# Recognition of a DUF1858 protein by a nanobody

The target is a bacterial DUF1858 domain-containing protein.

Target sequence: MKSSRLSPQMSVADVLERWPELIPTFLEHRMACVGCSMAAFETLQDAARIYGIHPVRFLEELEAHLPPEEPSGG

Starting nanobody, numbered sequentially: QVQLQESGGGLVQAGGSLRLSCAASGSTSGLYRYGWYRQAPGKQRELVAVIRSDRTGYADSVKGRFTISRDNAKNTVYLQMDSLRPEDTAVYYCNAIDDSEDGYAYWGQGTQVTVSS

In silico complex, binder last:
Amino acid sequence: MKSSRLSPQMSVADVLERWPELIPTFLEHRMACVGCSMAAFETLQDAARIYGIHPVRFLEELEAHLPPEEPSGG
Amino acid sequence: QVQLQESGGGLVQAGGSLRLSCAASGSTSGLYRYGWYRQAPGKQRELVAVIRSDRTGYADSVKGRFTISRDNAKNTVYLQMDSLRPEDTAVYYCNAIDDSEDGYAYWGQGTQVTVSS
């Protein structure tokens, strides 16, 4: 089973910096943390809860919009 | 099972100060993250300040002028607003997040702040 690249404790800022492709999903939910410096203080879990979304479902929604993984194991 | 009640809003001249309060009642022991948001007419709600057990954060537009604080004995969070400007005019909302398994965010009804020039 492929592991999730996202965790509930990741900050909104880190996630959007890594994957700008996710910005539209946050905007569709009208989340106030997009595009502001406060995004470094908000986690994915807290963003979901603030807007009435179950954190697991929110992370699954975000995972569905992630670009394909790079094949560089490191 | 949590009620949040904001108070402290009003009309103030530019350069003045107000202190907002957010009193939490009910099953409050699981609340761990409080935020102050504001919404001006015709604009989207914006996050202004946040307090968690280990840190605080502020929007750039209010940094140095606003201070969030918490009084655990009173289950109350405060927003001290100094050097107020007309662009701070908005309805201010408090919210809080519960750490229970089915945790929800709770919102207050809001308190109006009007800053006249």
């Amino acid at each position: 089973m492929k592991s999730s690249r996202l965790s509930p404790q990741m900050s909104v800022a880190d996630v959007l910096e890594r994957w700008p492709e996710l910005i539209p999903t946050f905007l569709e939910h009208r989340m106030a943390c997009v595009g502001c410096s406060m995004a470094a203080f908000e986690t994915l879990q807290d963003a979901a809860r603030i807007y009435g979304i179950h954190p697991v479902r929110f992370l699954e929604e975000l995972e569905a919009h992630l670009p394909p993984e790079e094949p560089s194991g490191g | 099972q949590v009620q949040l009640q904001e108070s402290g809003g009003g009309l103030v001249q530019a350069g003045g100060s107000l202190r907002l309060s957010c009193a939490a009642s009910g099953s409050t022991s699981g609340l761990y993250r409080y935020g102050w948001y504001r919404q001006a007419p015709g604009k989207q709600r914006e996050l202004v300040a946040v307090i968690r057990s280990d840190r605080t954060g502020y929007a750039d537009s209010v940094k140095g002028r606003f201070t969030i604080s918490r009084d655990n004995a009173k289950n109350t969070v405060y927003l001290q607003m100094d050097s107020l400007r007309p662009e701070d005019t908005a309805v201010y909302y408090c919210n809080a997040i519960d750490d229970s398994e089915d945790g929800y965010a709770y919102w207050g009804q809001g308190t109006q702040v009007t800053v006249s020039s």

All structures and binding effects described here are computed predictions, not measurements.

## 1. Binder position 97

For the isoleucine 97 to valine mutant, predicted binding strength persists. In the binder's CDR3 loop, Ile97 rests against target Asp46, Arg49 and Ile50. The shorter valine retains only Ile50, apparently at little cost. The starting design remains the template, the best design so far and the basis of the next mutant.

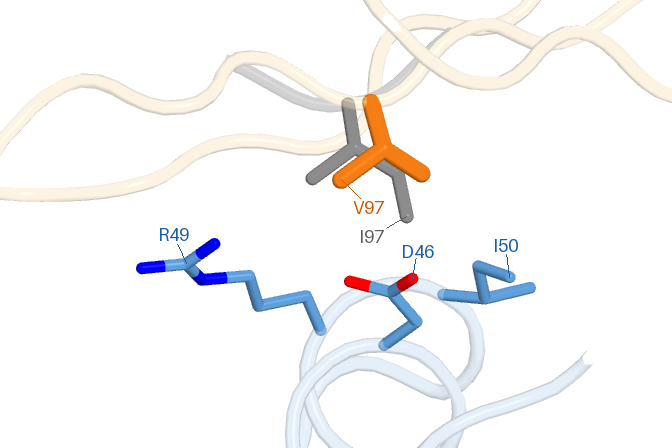
Isoleucine 97 (gray) to valine (orange), with target Asp46, Arg49 and Ile50 (blue). Only one of the repeated predictions is pictured each time, with dashes for its possible hydrogen bonds; a bond that most other predictions lack is treated as absent in the text.

## 2. Binder positions 32, 33 and 59

The replacements are tyrosine 32 to arginine, arginine 33 to glutamine and alanine 59 to arginine. The computed verdict is strongly destabilizing for binding. In the template's CDR1, Tyr32 hydrogen-bonds to target Asp46 and Arg49, while Arg33 pairs with Glu42 and touches Ile50. Ala59, in CDR2, grazes target Met38. The mutant cannot be placed reliably, and no single replacement can be blamed.

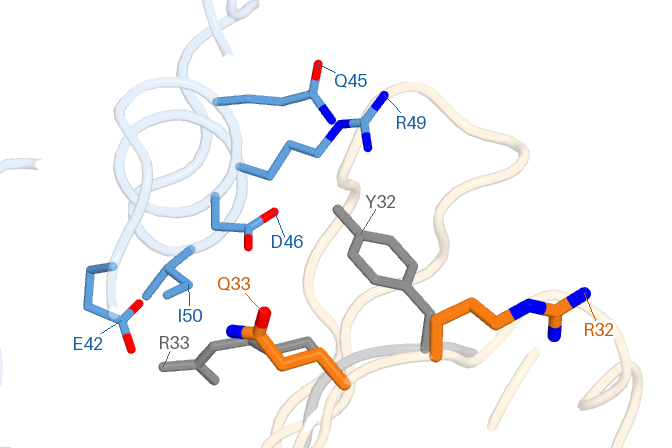
Arginine 33 to glutamine and tyrosine 32 to arginine, overlaid on the template's pose, with target Glu42, Gln45, Asp46, Arg49 and Ile50.

## 3. Binder position 59

Alanine 59 to serine is expected to leave affinity intact. Either side chain only brushes target Met38, so the added hydroxyl probably has little to act on. The template stands.

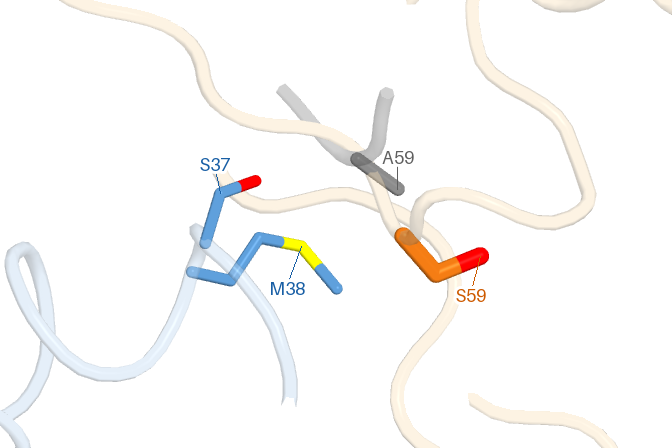
Alanine 59 to serine, with target Ser37 and Met38.

## 4. Binder position 97

For isoleucine 97 to phenylalanine, the prediction is poorer binding. The mutant has no dependable pose. A rigid aromatic ring may fit badly where isoleucine lies against target Asp46, Arg49 and Ile50.

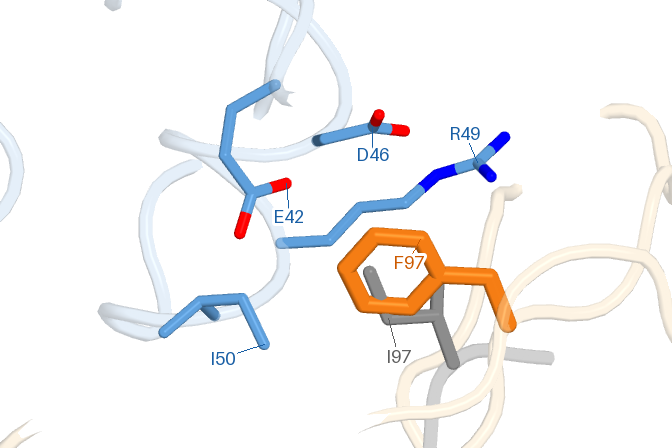
Isoleucine 97 to phenylalanine, with target Glu42, Asp46, Arg49 and Ile50.

## 5. Binder positions 50, 57 and 97

With valine 50 to isoleucine, glycine 57 to lysine and isoleucine 97 to methionine, modelled binding strength shrinks. In the template's CDR2, Val50 sits against target Met38 and Phe41, which Gly57 skims, while Ile97 meets the helix bearing target Ile50. Longer side chains could crowd either patch, but the mutant's placement is uncertain.

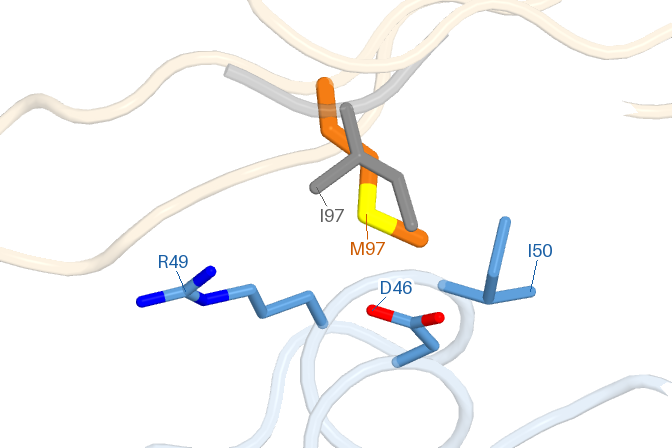
Isoleucine 97 to methionine, with target Asp46, Arg49 and Ile50.

## 6. Binder position 33

Arginine 33 to asparagine is computed to destabilize binding. Arginine provides a salt bridge to target Glu42 and packing against Ile50. Asparagine may bring a polar group to this partly nonpolar site without either benefit, though no trustworthy pose confirms this.

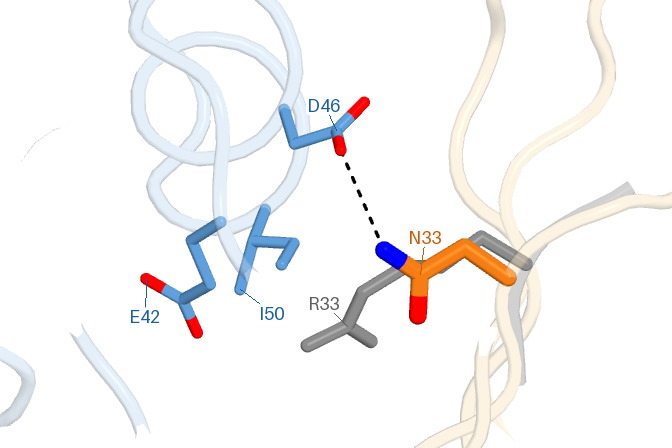
Arginine 33 to asparagine, with target Glu42, Asp46 and Ile50.

## 7. Binder positions 50, 52 and 95

Valine 50 to asparagine, arginine 52 to alanine and asparagine 95 to tyrosine are together expected to lower affinity. Template Val50 covers target Met38 and Phe41, Arg52 in CDR2 forms a salt bridge with Asp46, and Asn95 in CDR3 scarcely reaches target Ile50. Losing nonpolar surface or charge could matter, but the mutant's contacts are unresolved.

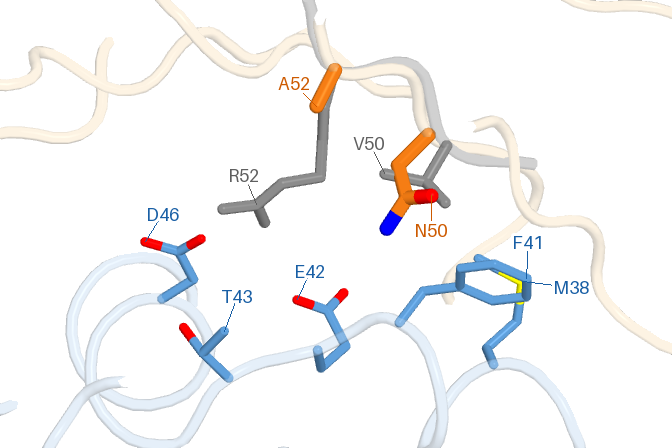
Valine 50 to asparagine and arginine 52 to alanine, with target Met38, Phe41, Glu42, Thr43 and Asp46.

## 8. Binder positions 33, 58 and 97

For arginine 33 to glycine, tyrosine 58 to valine and isoleucine 97 to leucine, the prediction is improved binding. Glycine gives up arginine's contacts with target Glu42 and Ile50. Position 58 in CDR2 still grazes target Ser37 and Met38, and Leu97 keeps isoleucine's partners.

The gains appear along CDR3: the backbones of Asp98 and Ala105 hydrogen-bond to target Arg49, and Tyr104 meets target Gly52. The loop may seat better, although no replacement can be credited alone. This mutant becomes the template.

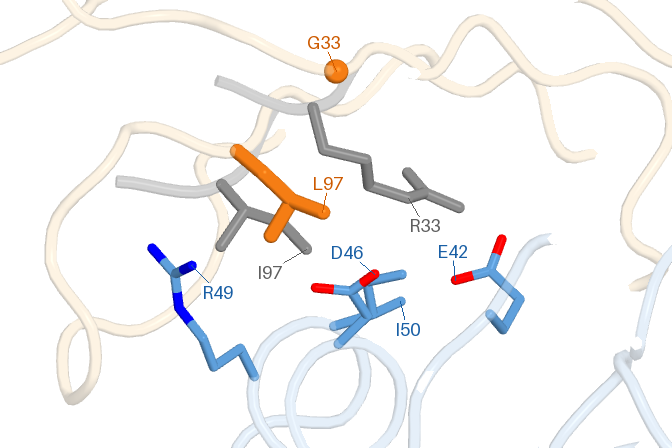
Isoleucine 97 to leucine and arginine 33 to glycine, with target Glu42, Asp46, Arg49 and Ile50.

## 9. Binder position 102

With aspartate 102 to tyrosine, predicted binding strength grows. Asp102 in CDR3 hardly reaches target His54, whereas tyrosine lies across His54, Pro55 and Val56. The ring's broad surface seems to outweigh losses elsewhere: binder Tyr37 leaves target Ile50, binder Gln44 leaves target Arg30, and binder Arg52 loses its salt bridge to Asp46. The replacement is carried forward.

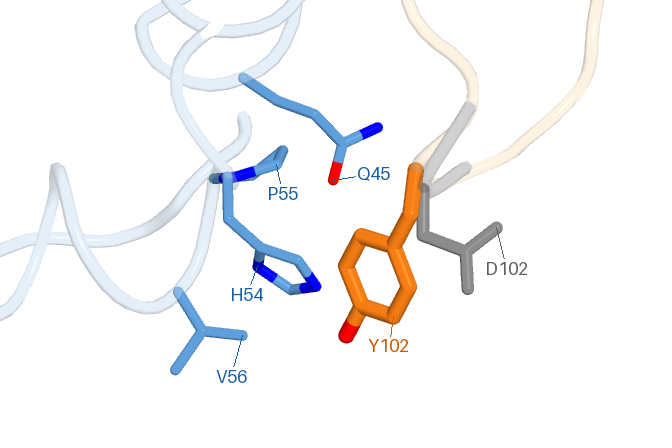
Aspartate 102 to tyrosine, with target Gln45, His54, Pro55 and Val56.

## 10. Binder position 99

The replacement is aspartate 99 to tyrosine, and the computed verdict is strongly destabilizing for binding. Asp99 has no steady target contact, and tyrosine merely brushes target Arg49. However, Arg49 loses its salt bridge with binder Asp98 and a hydrogen bond with Ser100. Binder Arg52 regains target Asp46 and the Glu101 backbone bonds to Arg49, apparently without compensating. Asp99 may help organize CDR3 indirectly.

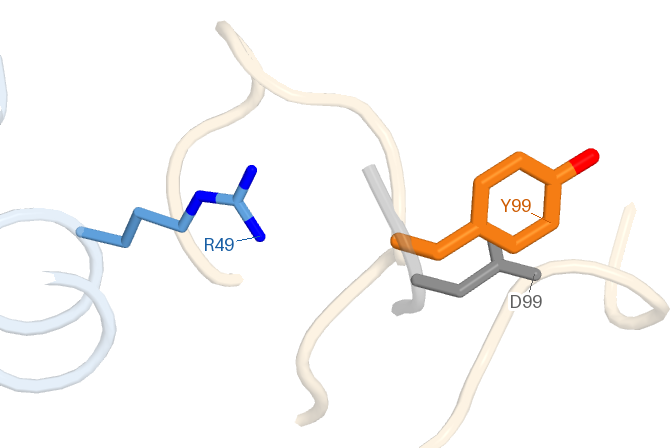
Aspartate 99 to tyrosine, with target Arg49.

## 11. Binder position 33

Glycine 33 to tryptophan is expected to raise affinity greatly. Where glycine makes no lasting contact, the indole lies against target Phe41, Glu42 and Ile50, plausibly filling a largely nonpolar gap. Binder Arg52 switches its salt bridge from target Glu42 to Asp46 and hydrogen-bonds to the Phe41 backbone, while binder Tyr32 bonds to target Arg49. Trp33 joins the template.

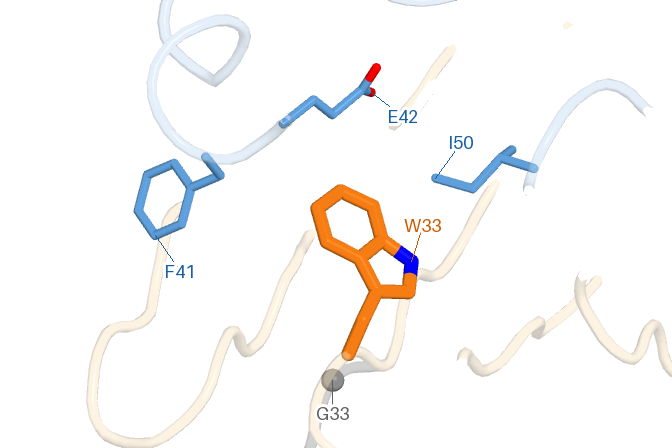
Glycine 33 to tryptophan, with target Phe41, Glu42 and Ile50.

## 12. Binder positions 50, 55 and 58

For valine 50 to isoleucine, arginine 55 to serine and valine 58 to leucine, the prediction is much poorer binding. Template Val50 and Arg55 both lean on target Phe41, Val50 also covers Met38, and Val58 is peripheral. These CDR2 replacements may spoil that fit, but without a reliable pose the cause remains open.

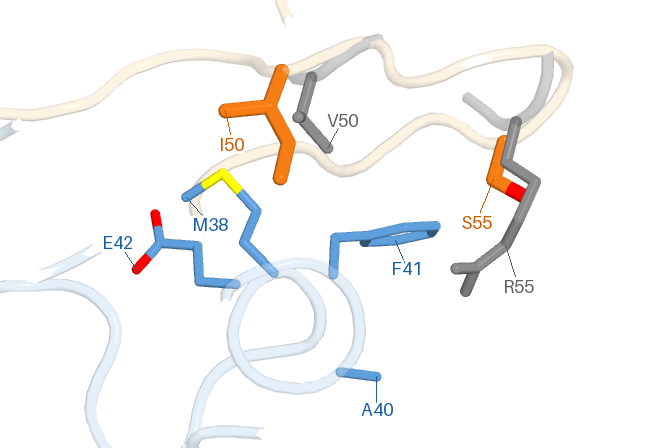
Valine 50 to isoleucine and arginine 55 to serine, with target Met38, Ala40, Phe41 and Glu42.

## 13. Binder positions 95, 98 and 104

With asparagine 95 to proline, aspartate 98 to glutamate and tyrosine 104 to arginine, modelled binding strength shrinks sharply. Pro95 loses a faint contact with target Ile50. Glu98 keeps the backbone hydrogen bond to target Arg49 but not the salt bridge. Arg104 abandons target Gly52 and Ile53 and only grazes Arg49. Contacts of binder Tyr32, Trp33 and Tyr37 also shift, suggesting a wider disturbance that cannot be assigned to one replacement.

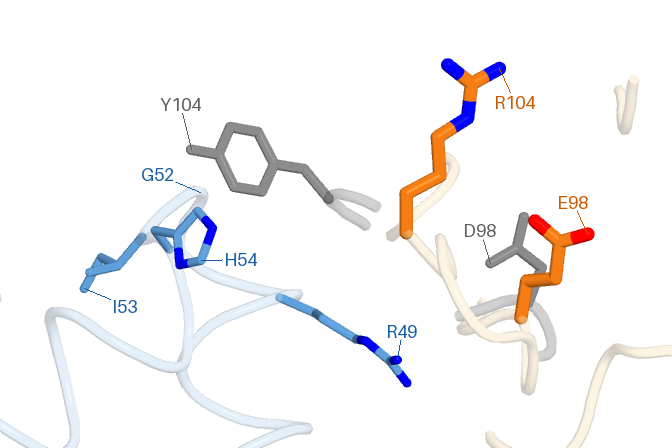
Tyrosine 104 to arginine and aspartate 98 to glutamate, with target Arg49, Gly52, Ile53 and His54.

## 14. Binder positions 57, 102 and 104

Glycine 57 to alanine, tyrosine 102 to serine and tyrosine 104 to glutamate are together computed to destabilize binding. Ala57 gains packing against target Met38 and Phe41, but Ser102 retains only target Pro55, and Glu104 only Gly52. The lost aromatic surface probably outweighs the added methyl group.

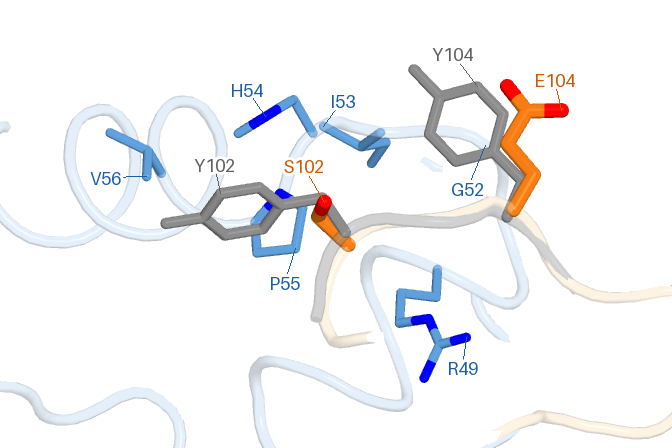
Tyrosine 102 to serine and tyrosine 104 to glutamate, with target Arg49 and Gly52 through Val56.

## 15. Binder position 105

Alanine 105 to aspartate is expected to lower affinity severely. Ala105 shares a backbone-to-backbone hydrogen bond with target Arg49 and nestles against Ile50. The mutant's pose is uncertain, but burying a carboxylate in this close, nonpolar contact would probably be costly.

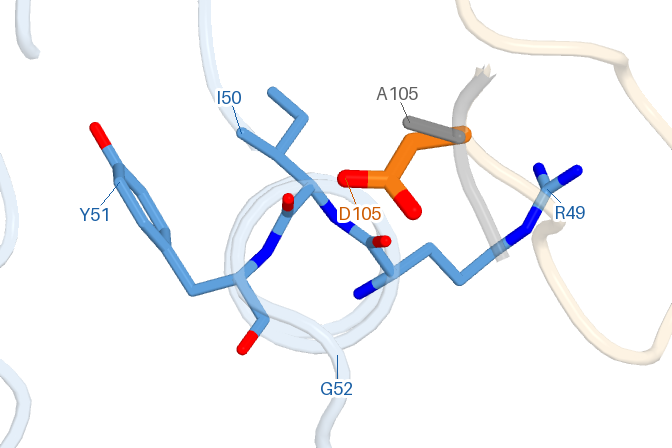
Alanine 105 to aspartate, overlaid on the template's pose, with target Arg49, Ile50, Tyr51 and Gly52.

## 16. Binder position 97

For leucine 97 to methionine, the prediction is poorer binding. Methionine still touches target Asp46, Arg49 and Ile50, yet binder Tyr102 loses target Pro55 and Val56. A branched side chain may brace CDR3 better than a flexible, linear one.

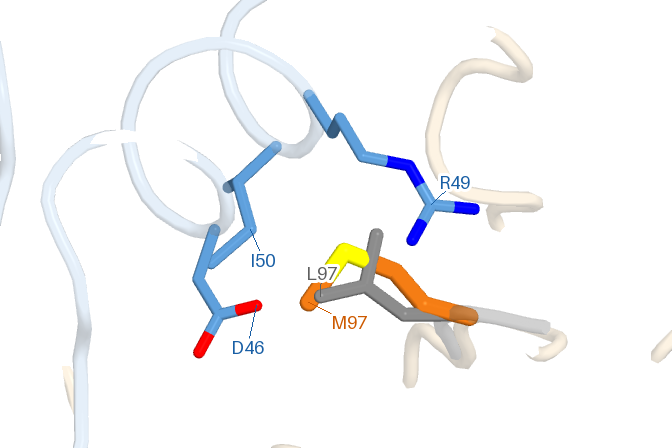
Leucine 97 to methionine, with target Asp46, Arg49 and Ile50.

## 17. Binder position 55

With arginine 55 to proline, predicted binding strength shrinks. Both residues contact target Phe41, so local contacts do not explain the decline. In the binder framework, Tyr37 loses target Ala32 and Leu47 loses Cys33, perhaps because proline constrains CDR2 and shifts the nanobody.

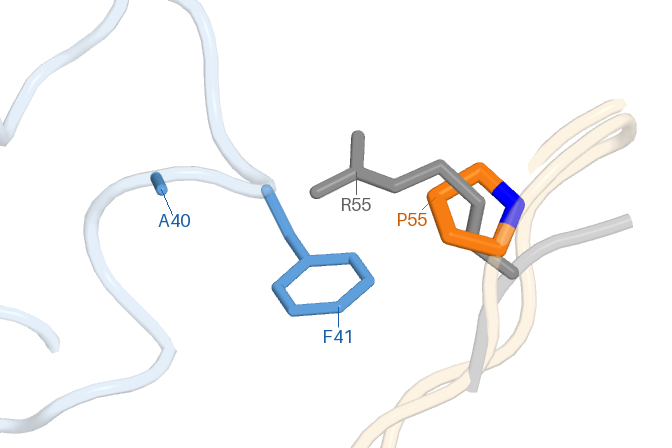
Arginine 55 to proline, with target Ala40 and Phe41.

## What the target asks of a binder

The best design is mutant 11, predicted to bind far better than the start. It carries arginine 33 to tryptophan, tyrosine 58 to valine, isoleucine 97 to leucine and aspartate 102 to tyrosine.

Final sequence: QVQLQESGGGLVQAGGSLRLSCAASGSTSGLYWYGWYRQAPGKQRELVAVIRSDRTGVADSVKGRFTISRDNAKNTVYLQMDSLRPEDTAVYYCNALDDSEYGYAYWGQGTQVTVSS

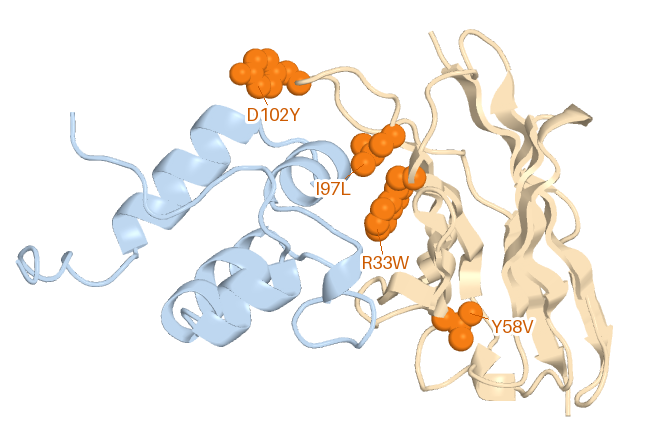
The final complex, with the target pale blue, the binder pale orange and side chains that differ from the start as orange spheres.

The predictions favor aromatic side chains over the target's nonpolar patches. The clearest cases are binder Trp33, against Phe41 and Ile50, and binder Tyr102, against His54, Pro55 and Val56. Binder Tyr104, over Gly52 and Ile53, and Val50, over Met38 and Phe41, also seem worth keeping, though both are varied only in combination. Binder position 97 suits a branched aliphatic residue, and position 105 a small nonpolar one.

The favored design also gives the target's charges polar partners: binder Tyr32 and Arg52 for Asp46, and binder Tyr32, Asp98, Ser100 and the CDR3 backbone for Arg49. A salt bridge from position 33 to target Glu42 is dispensable.

In the binder, the predictions disfavor asparagine at 33, proline at 55, phenylalanine or methionine at 97, and especially tyrosine at 99 or aspartate at 105. An aromatic ring appears to help only where it finds target surface without disturbing the contacts around it.